The binder covers a surface of the bacterial beta sliding clamp where hydrophobic side chains from strands and loops meet, bordered by polar residues and the C-terminal tail.

Target: MKFSVDKGIFLKNLFYIVGIVDNRSSMLILSHVLIEAKDDKIFLTATDLESSIYTSFPAKIINEGSVCVPGKRFFDVIDKLPEDDAQYQTTENGQLEVFFNKGKTKIKTLPGDDFPQIPKPEDFVYRTIKSETLSNLINKTSYCVSNDEMRKNLTGVYFDMTNPGKIKAISTDGHRMSLIEEEFENSIIEAFILPKKATNEIKKFIKDSDVLNIGVGKSFFVCDNGQTSILSRLIDVKFPDYSQVVPNNFINSFKIQKNDLISALQRIGVVLSEKTKGAKIIINKNSLEIRSLSETGESVESVDTVGDNQNIEIGFNVKYLIEALNSFENNELNISINDEVSPACIYVDEKNKDKQLAIIMPMRV

Starting 80-residue minibinder: MSKYEKIVEMVKNRSSPEELREFLKDASKDEVRNLLMRLFFAYLTAGEKDENYEFNIFPDEDADVIEEYLKVFIEVIKKR

Predicted starting complex, target first:
């Protein structure tokens, strides 16, 4: 195998796929990227056996062939190359040589034929979705996904297309929840849980096109932009029925400037410790007071509000508040807290409460 | 004792779904939905050990009772 390609193009495409590489697997090949030189293109593939990413780009192909390279190490090698084009050549001794203007590098490889066979997509109908739509659904929910493998149904983003013309994304770890609804003309009556790792990888290439092709089968999800494609196994566990849980009315709401609240919470967060994650929120007539006390210090902040709620003292996780607030693009937000033990509900306004909602459970402080 | 605290006690005592329906009989639709939301999150965290959320965390063995209660709450909301 022998080819030449621009460093920037190669590095960009390696970035799309290298995140799947698993250096901790007992299977050595899963730490590797498959490189295929054919049809005037380079094709890159990586897999962890749950998800696979494939991308392609034009290159000068001198000799066709394939090889597996250590994904993360190869990324670092390419990143450090001079800006000029480099030549890439396999050797009969199981190496890839990288020739550049003033030097060369050799990387130990595995045979291209050793790369795992990727599951083929189920025979199902692809639909187009705007990249902006899918990006909003993922970016505004992925922060709530659980890391607890004991709650496998919560370790991904739930996509709900059971309402015609609409798509919802929901995520929760049992302490907070995010709900996003978008218009989607091409929706079908389907619902599925996409693993967090898959959503993180989709983010890397989602903005490279204005539209995406998505496919949903019984066991797999496919997202393809014409150059880069991910095949992800779905989480095969039922998502909790959230449909009646979401409040229809917010009776104790106040308006607040998002950036003022985030800045105050960030300063409060500096005096928190590993043992102290929460702050006390005190709702006054025209202000919200935030207090923290830990072994490292004490902090008090006040943020202006518009509302008539009074005499509520309640604790929240500071990180969870910041993450929820950051998910909103709007600077003016409404927050509803009904009493000293109620969840906080964050939304833009009454008109848009069904389009984006963040829910944060109170904690002891 | 709040209405939610009474529901927590009913779960602990494994009270019947009929007892829960009677308890919710005079609660408003919004009140029932707020209680449902809190119990829903408690269902999701059943069996967790976290001192910061102890007041809303149930042992794993109570998850079946909570699930039945969630069905009752949804039923009550739909009738109103």

All complexes are modeled, and the binding outcomes are predictions drawn from them, not measurements. Positions up to 80 below belong to the binder, and higher ones to the target. Each step mutates the incumbent, the best design so far, and is compared with it.

## Step 1: R33N/F41Y

On helix 3, Arg33 hydrogen-bonds to the Gln244 backbone and rests on Pro247; Phe41 contacts Gly174, Arg176, Met177, Ile359 and Met361. The bottom line is far poorer predicted binding. Asn33 makes no lasting contact, and Tyr41 loses Met177 and Ile359, perhaps because its hydroxyl suits these nonpolar neighbors badly.

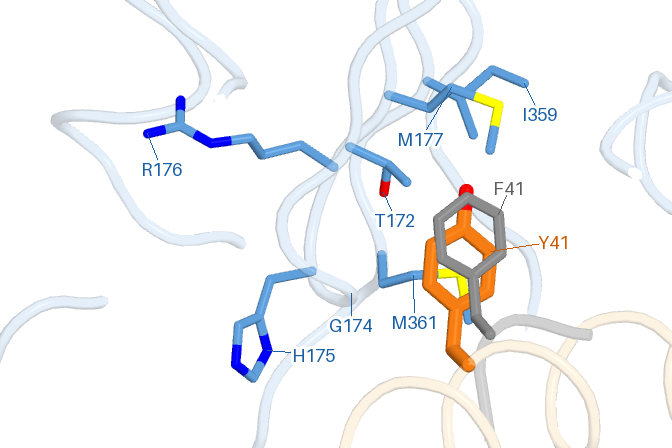
F41Y near Met177, Ile359 and Met361, with the old side chain gray, the new orange and target residues blue. The close-ups each come from a single predicted structure, whose polar contacts are dashed; the text counts only contacts that most of the models share.

## Step 2: R33V/M37F/L44S

Besides Arg33, this changes helix 3 residues Met37, which lies against Val245, Pro247, Pro343 and Ile359, and Leu44, which touches Leu154, Gly174 and Pro240. Due to these mutations, the modeled interaction is severely undermined. No reliable placement emerges, so blame cannot be assigned, although serine removes considerable hydrophobic surface.

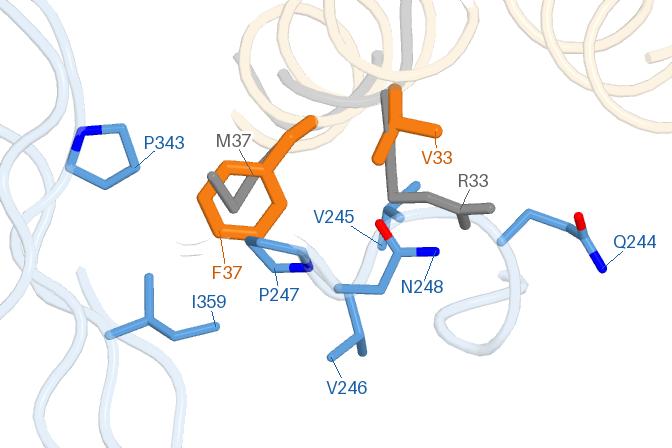
M37F and R33V near Gln244, Val245 and Pro247.

## Step 3: R33E/L44F/Y53F

Arg33 and Leu44 change alongside loop residue Tyr53, which contacts His175, Pro362 and Met363. For this variant, predicted affinity declines sharply. Glu33 bonds to Asn248, but Phe44 loses Gly174 and Phe53 keeps none of tyrosine's packing. The loop's contacts rearrange, apparently without compensating.

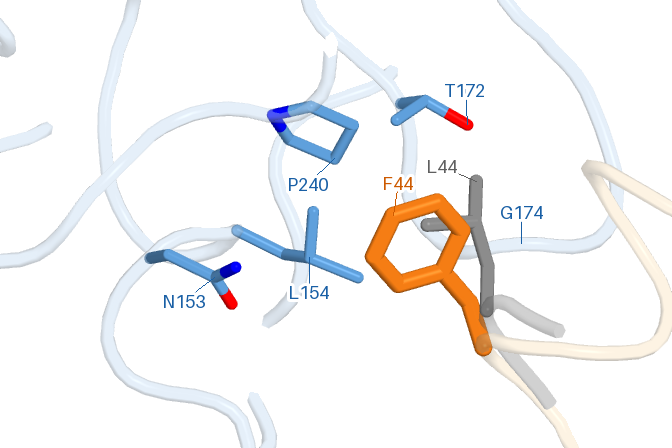
L44F near Leu154, Gly174 and Pro240.

## Step 4: F41V/F55L

Phe41 spans Gly174 to Met361, while loop residue Phe55 leans on Met363 and Arg364. The net result is much weaker computed binding. Val41 retains only Met361, and Leu55 has no stable partner; both probably lack the rings' reach.

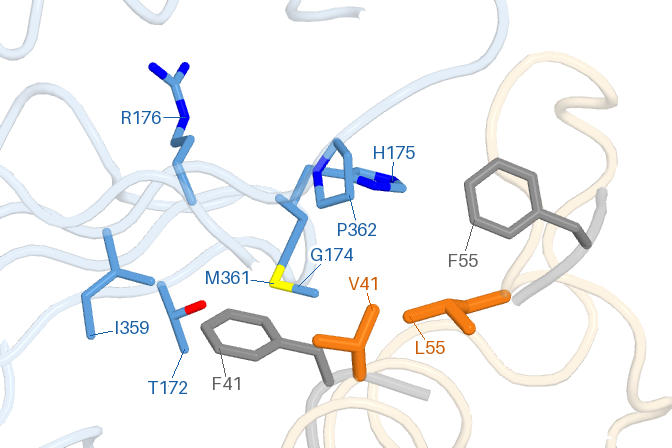
F41V and F55L near Gly174, His175 and Met361.

## Step 5: R33F/F40Q/E48D/I77H

Arg33 is replaced with Phe40, whose helix 3 ring contacts Met177, Pro240, Tyr242 and Val245; loop residue Glu48, which bonds to His175; and Ile77 of helix 4, which grazes Gln244. These mutations greatly weaken the predicted interaction. The complex is too uncertain to interpret, though polar glutamine plausibly mismatches Phe40's surroundings.

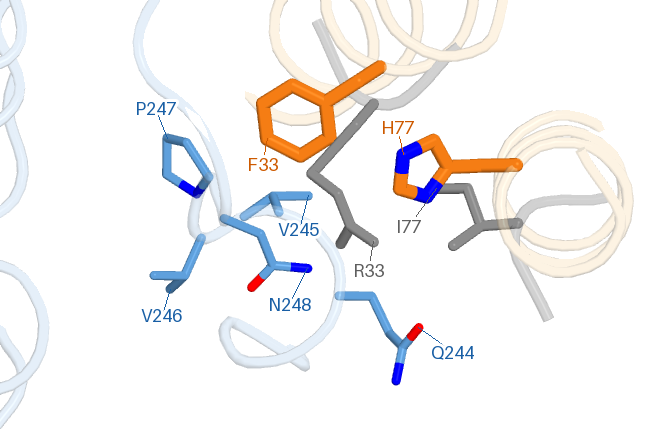
R33F and I77H near Gln244 and Pro247.

## Step 6: E48D/E51Y/I66A/E68R

Glu48 sits near the like-charged Asp148, loop residue Glu51 brushes Arg364, and Ile66 and Glu68 on helix 4 make no persistent target contact. This variant's predicted affinity declines. Asp48 keeps the His175 bond, Tyr51 finds no partner, and Met37 loses Ile359. These small shifts do not clearly explain the decline.

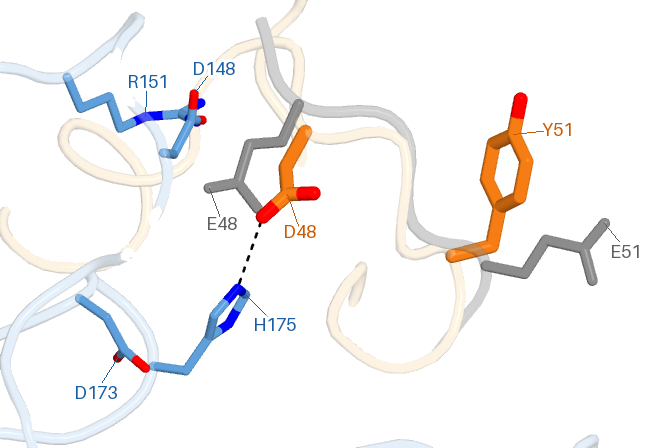
E48D and E51Y near Asp148, Arg151 and His175.

## Step 7: R33Q/R38L/E54F

Arg33 holds the Gln244 backbone, Arg38 on helix 3 rests against Val341, and loop residue Glu54 forms a salt bridge with Arg364. The bottom line is improved predicted binding, and this design becomes the incumbent. Gln33 bonds to the backbones of both Gln244 and Val245, Leu38 makes only glancing contact, and Phe54 packs against Val341 and Pro362. The extra bond and nonpolar packing may together outweigh the lost salt bridge.

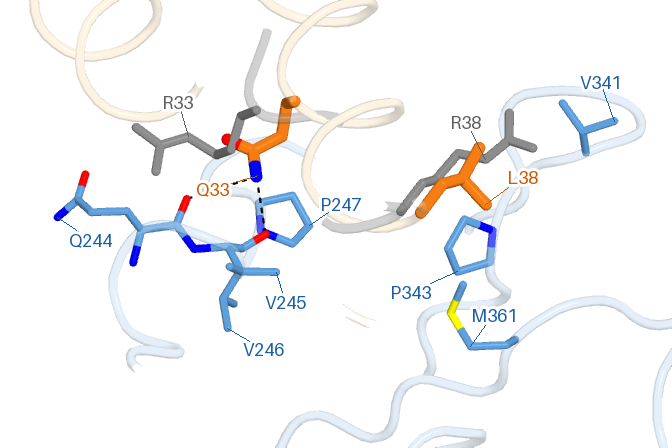
R33Q and R38L near Gln244, Val245 and Val341.

## Step 8: L36M/F41D

Leu36 on helix 3 touches Val245, and Phe41 lies against Met177, Ile359 and Met361. Due to this pair, the modeled interaction is badly undermined. No dependable complex forms; the cost of burying a carboxylate among hydrophobic residues is a likely cause.

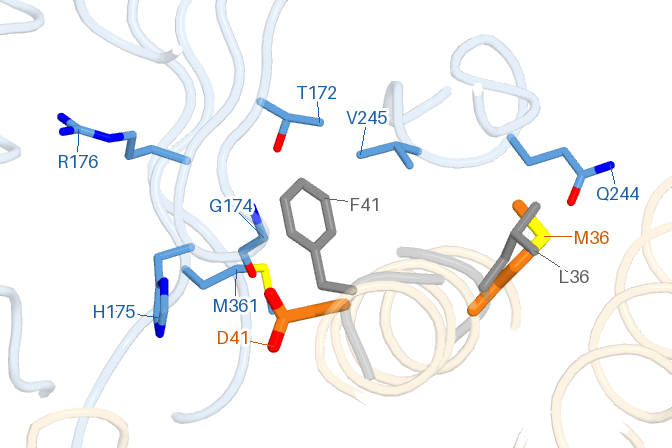
F41D and L36M near Gly174, Val245 and Met361.

## Step 9: N34R/L38R/N52D/F55H

Asn34 on helix 3 bonds to Ser342, Leu38 skims Val341 and Met361, loop residue Asn52 engages Met363 and the Arg364 backbone, and Phe55 now rests on Met361. For this variant, predicted affinity improves, and all four mutations are carried forward. Arg34 makes only light contact, the restored Arg38 regains Val341, and Asp52 preserves its predecessor's contacts. His55 keeps Met361 while bonding to His175 and the Gly174 backbone, suggesting that a polar ring suits this spot.

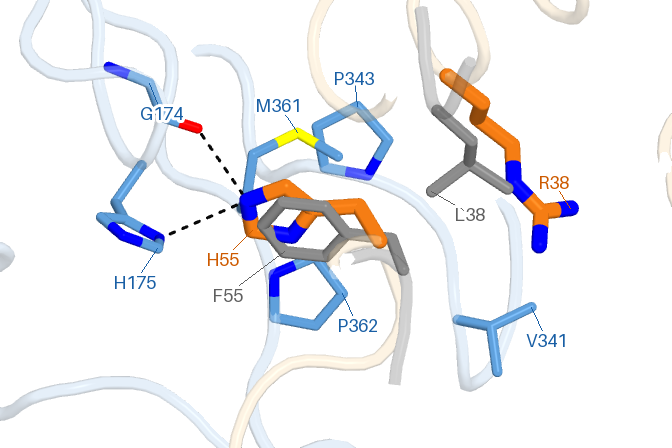
F55H and L38R near Gly174, His175 and Val341.

## Step 10: R34T/L44V/F54L

Arg34 grazes Pro247, Ile251 and Asn338; Leu44 touches Leu154, Gly174 and Pro240; Phe54 covers Val341 and Pro362 through Arg364. The upshot is poorer predicted binding. Thr34 loses contact, Val44 misses Leu154, and Leu54 misses Met363, consistent with smaller side chains leaving gaps.

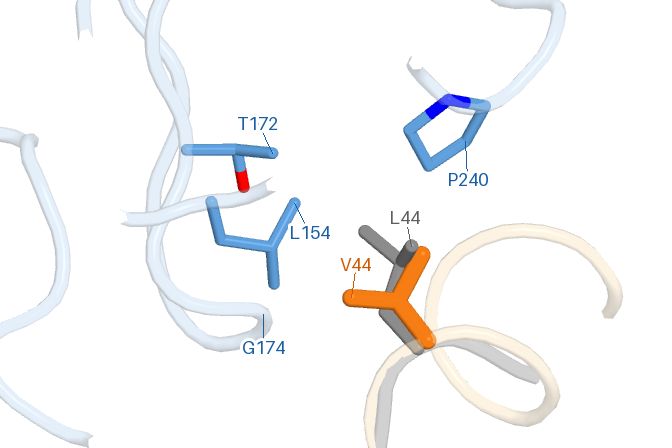
L44V near Leu154, Gly174 and Pro240.

## Step 11: R38D/F40A/E51D

Arg38 contacts Val341, Phe40 sits among Met177, Pro240, Tyr242 and Val245, and Glu51's backbone bonds to Arg364. These mutations strongly undermine the computed interaction. Asp51 keeps its bond, but Asp38 disengages and Ala40 retains only Tyr242, pointing to lost packing.

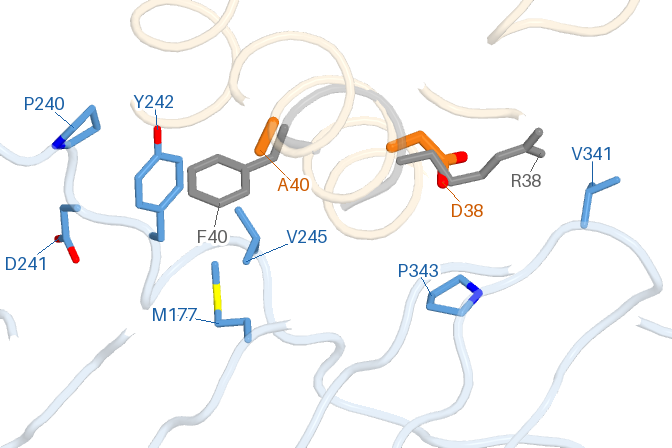
F40A and R38D near Met177, Tyr242 and Val341.

## Step 12: R34E/F40L

Arg34 lies lightly against the target, whereas Phe40 is well packed around Met177 and Val245. Predicted affinity holds roughly steady, and the incumbent stays. Glu34 approaches the like-charged Asp339, and Leu40 touches its neighbors only loosely. The contacts do not explain this tolerance, though leucine may preserve enough hydrophobic bulk.

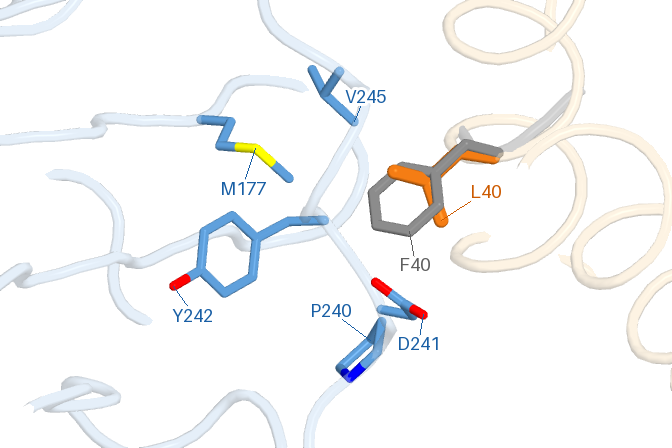
F40L near Met177, Pro240 and Val245.

## Step 13: F40G/F41Y/D52Y/K78L

Phe40 and Phe41 flank Met177, Asp52 engages Met363 and Arg364, and Lys78 on helix 4 touches Gln244. The bottom line is far weaker predicted binding. The binder has no trustworthy placement, possibly because glycine removes a hydrophobic anchor and loosens the helix while the neighboring ring gains a hydroxyl.

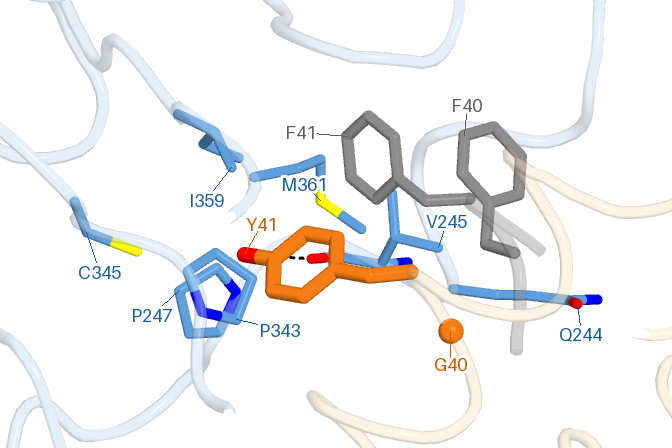
F41Y and F40G near Val245, Ile359 and Met361.

## Step 14: M37F/D60L

Met37 contacts Val245, Pro247, Pro343, Cys345 and Ile359; Asp60 on helix 4 has no steady target partner. Due to this pair, the modeled interaction is reinforced, giving a new incumbent. Phe37 keeps the same partners, while Arg38 gains Ser342, Phe41 gains Pro343 and Leu44 gains Thr172. The ring may seat the helix more snugly, though an indirect effect of Leu60 is possible. Step 2's loss therefore probably arose from its other mutations.

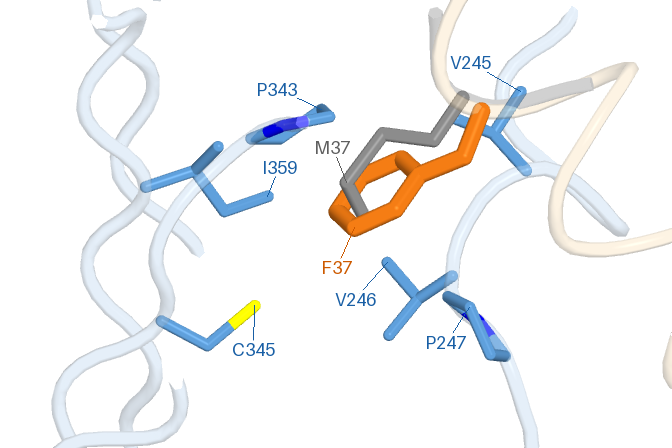
M37F near Val245, Pro247, Pro343 and Ile359.

## Step 15: F37M/L44E/A46Q

Phe37 lies between Val245 and Ile359, Leu44 contacts Leu154, Thr172, Gly174 and Pro240, and loop residue Ala46 bonds through its backbone to Arg151. For this variant, predicted affinity falls steeply. Gln46 keeps that bond, but Met37 loses Cys345 and Glu44 packs only against Pro240. Since earlier incumbents carried methionine, the charge at 44 is the stronger suspect.

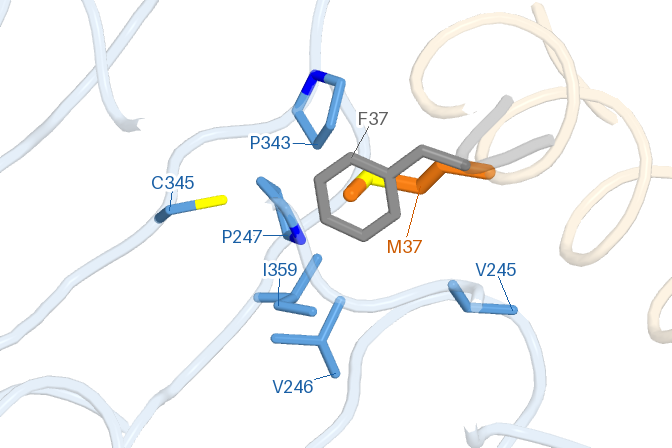
F37M near Pro247, Cys345 and Ile359.

## The resulting design

The best design comes from step 14 and carries R33Q/N34R/M37F/N52D/E54F/F55H/D60L. Its interface is modeled confidently, and its predicted binding far exceeds the starting design's.

Final sequence: MSKYEKIVEMVKNRSSPEELREFLKDASKDEVQRLLFRLFFAYLTAGEKDEDYFHNIFPLEDADVIEEYLKVFIEVIKKR

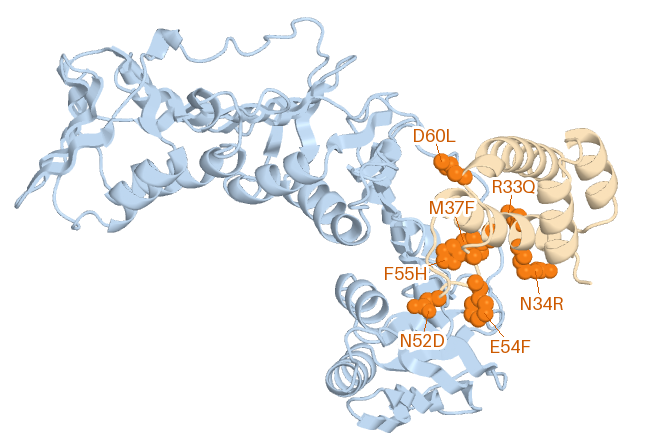
The final complex, with the target pale blue, the binder pale orange and side chains differing from the start as orange spheres.

## What the target wants

The predictions favor a hydrophobic face on binder helix 3: Phe37 against the target's Val245, Pro247 and Ile359; phenylalanine or leucine at 40 beside Met177; Phe41 against Met177, Ile359 and Met361; and Leu44 between Leu154 and Pro240. Around this core they favor Gln33 bonding to the target backbone, Phe54 along the C-terminal tail, and His55 bonding to Gly174 and His175. Backbone bonds from the binder to Arg151 and Arg364 complete the interface.

The predictions disfavor small, polar or charged residues at 40, 41 and 44, and even variants with Tyr41, Val44 or Phe44 fare worse. Because every step combines mutations, these single-position preferences remain inferences.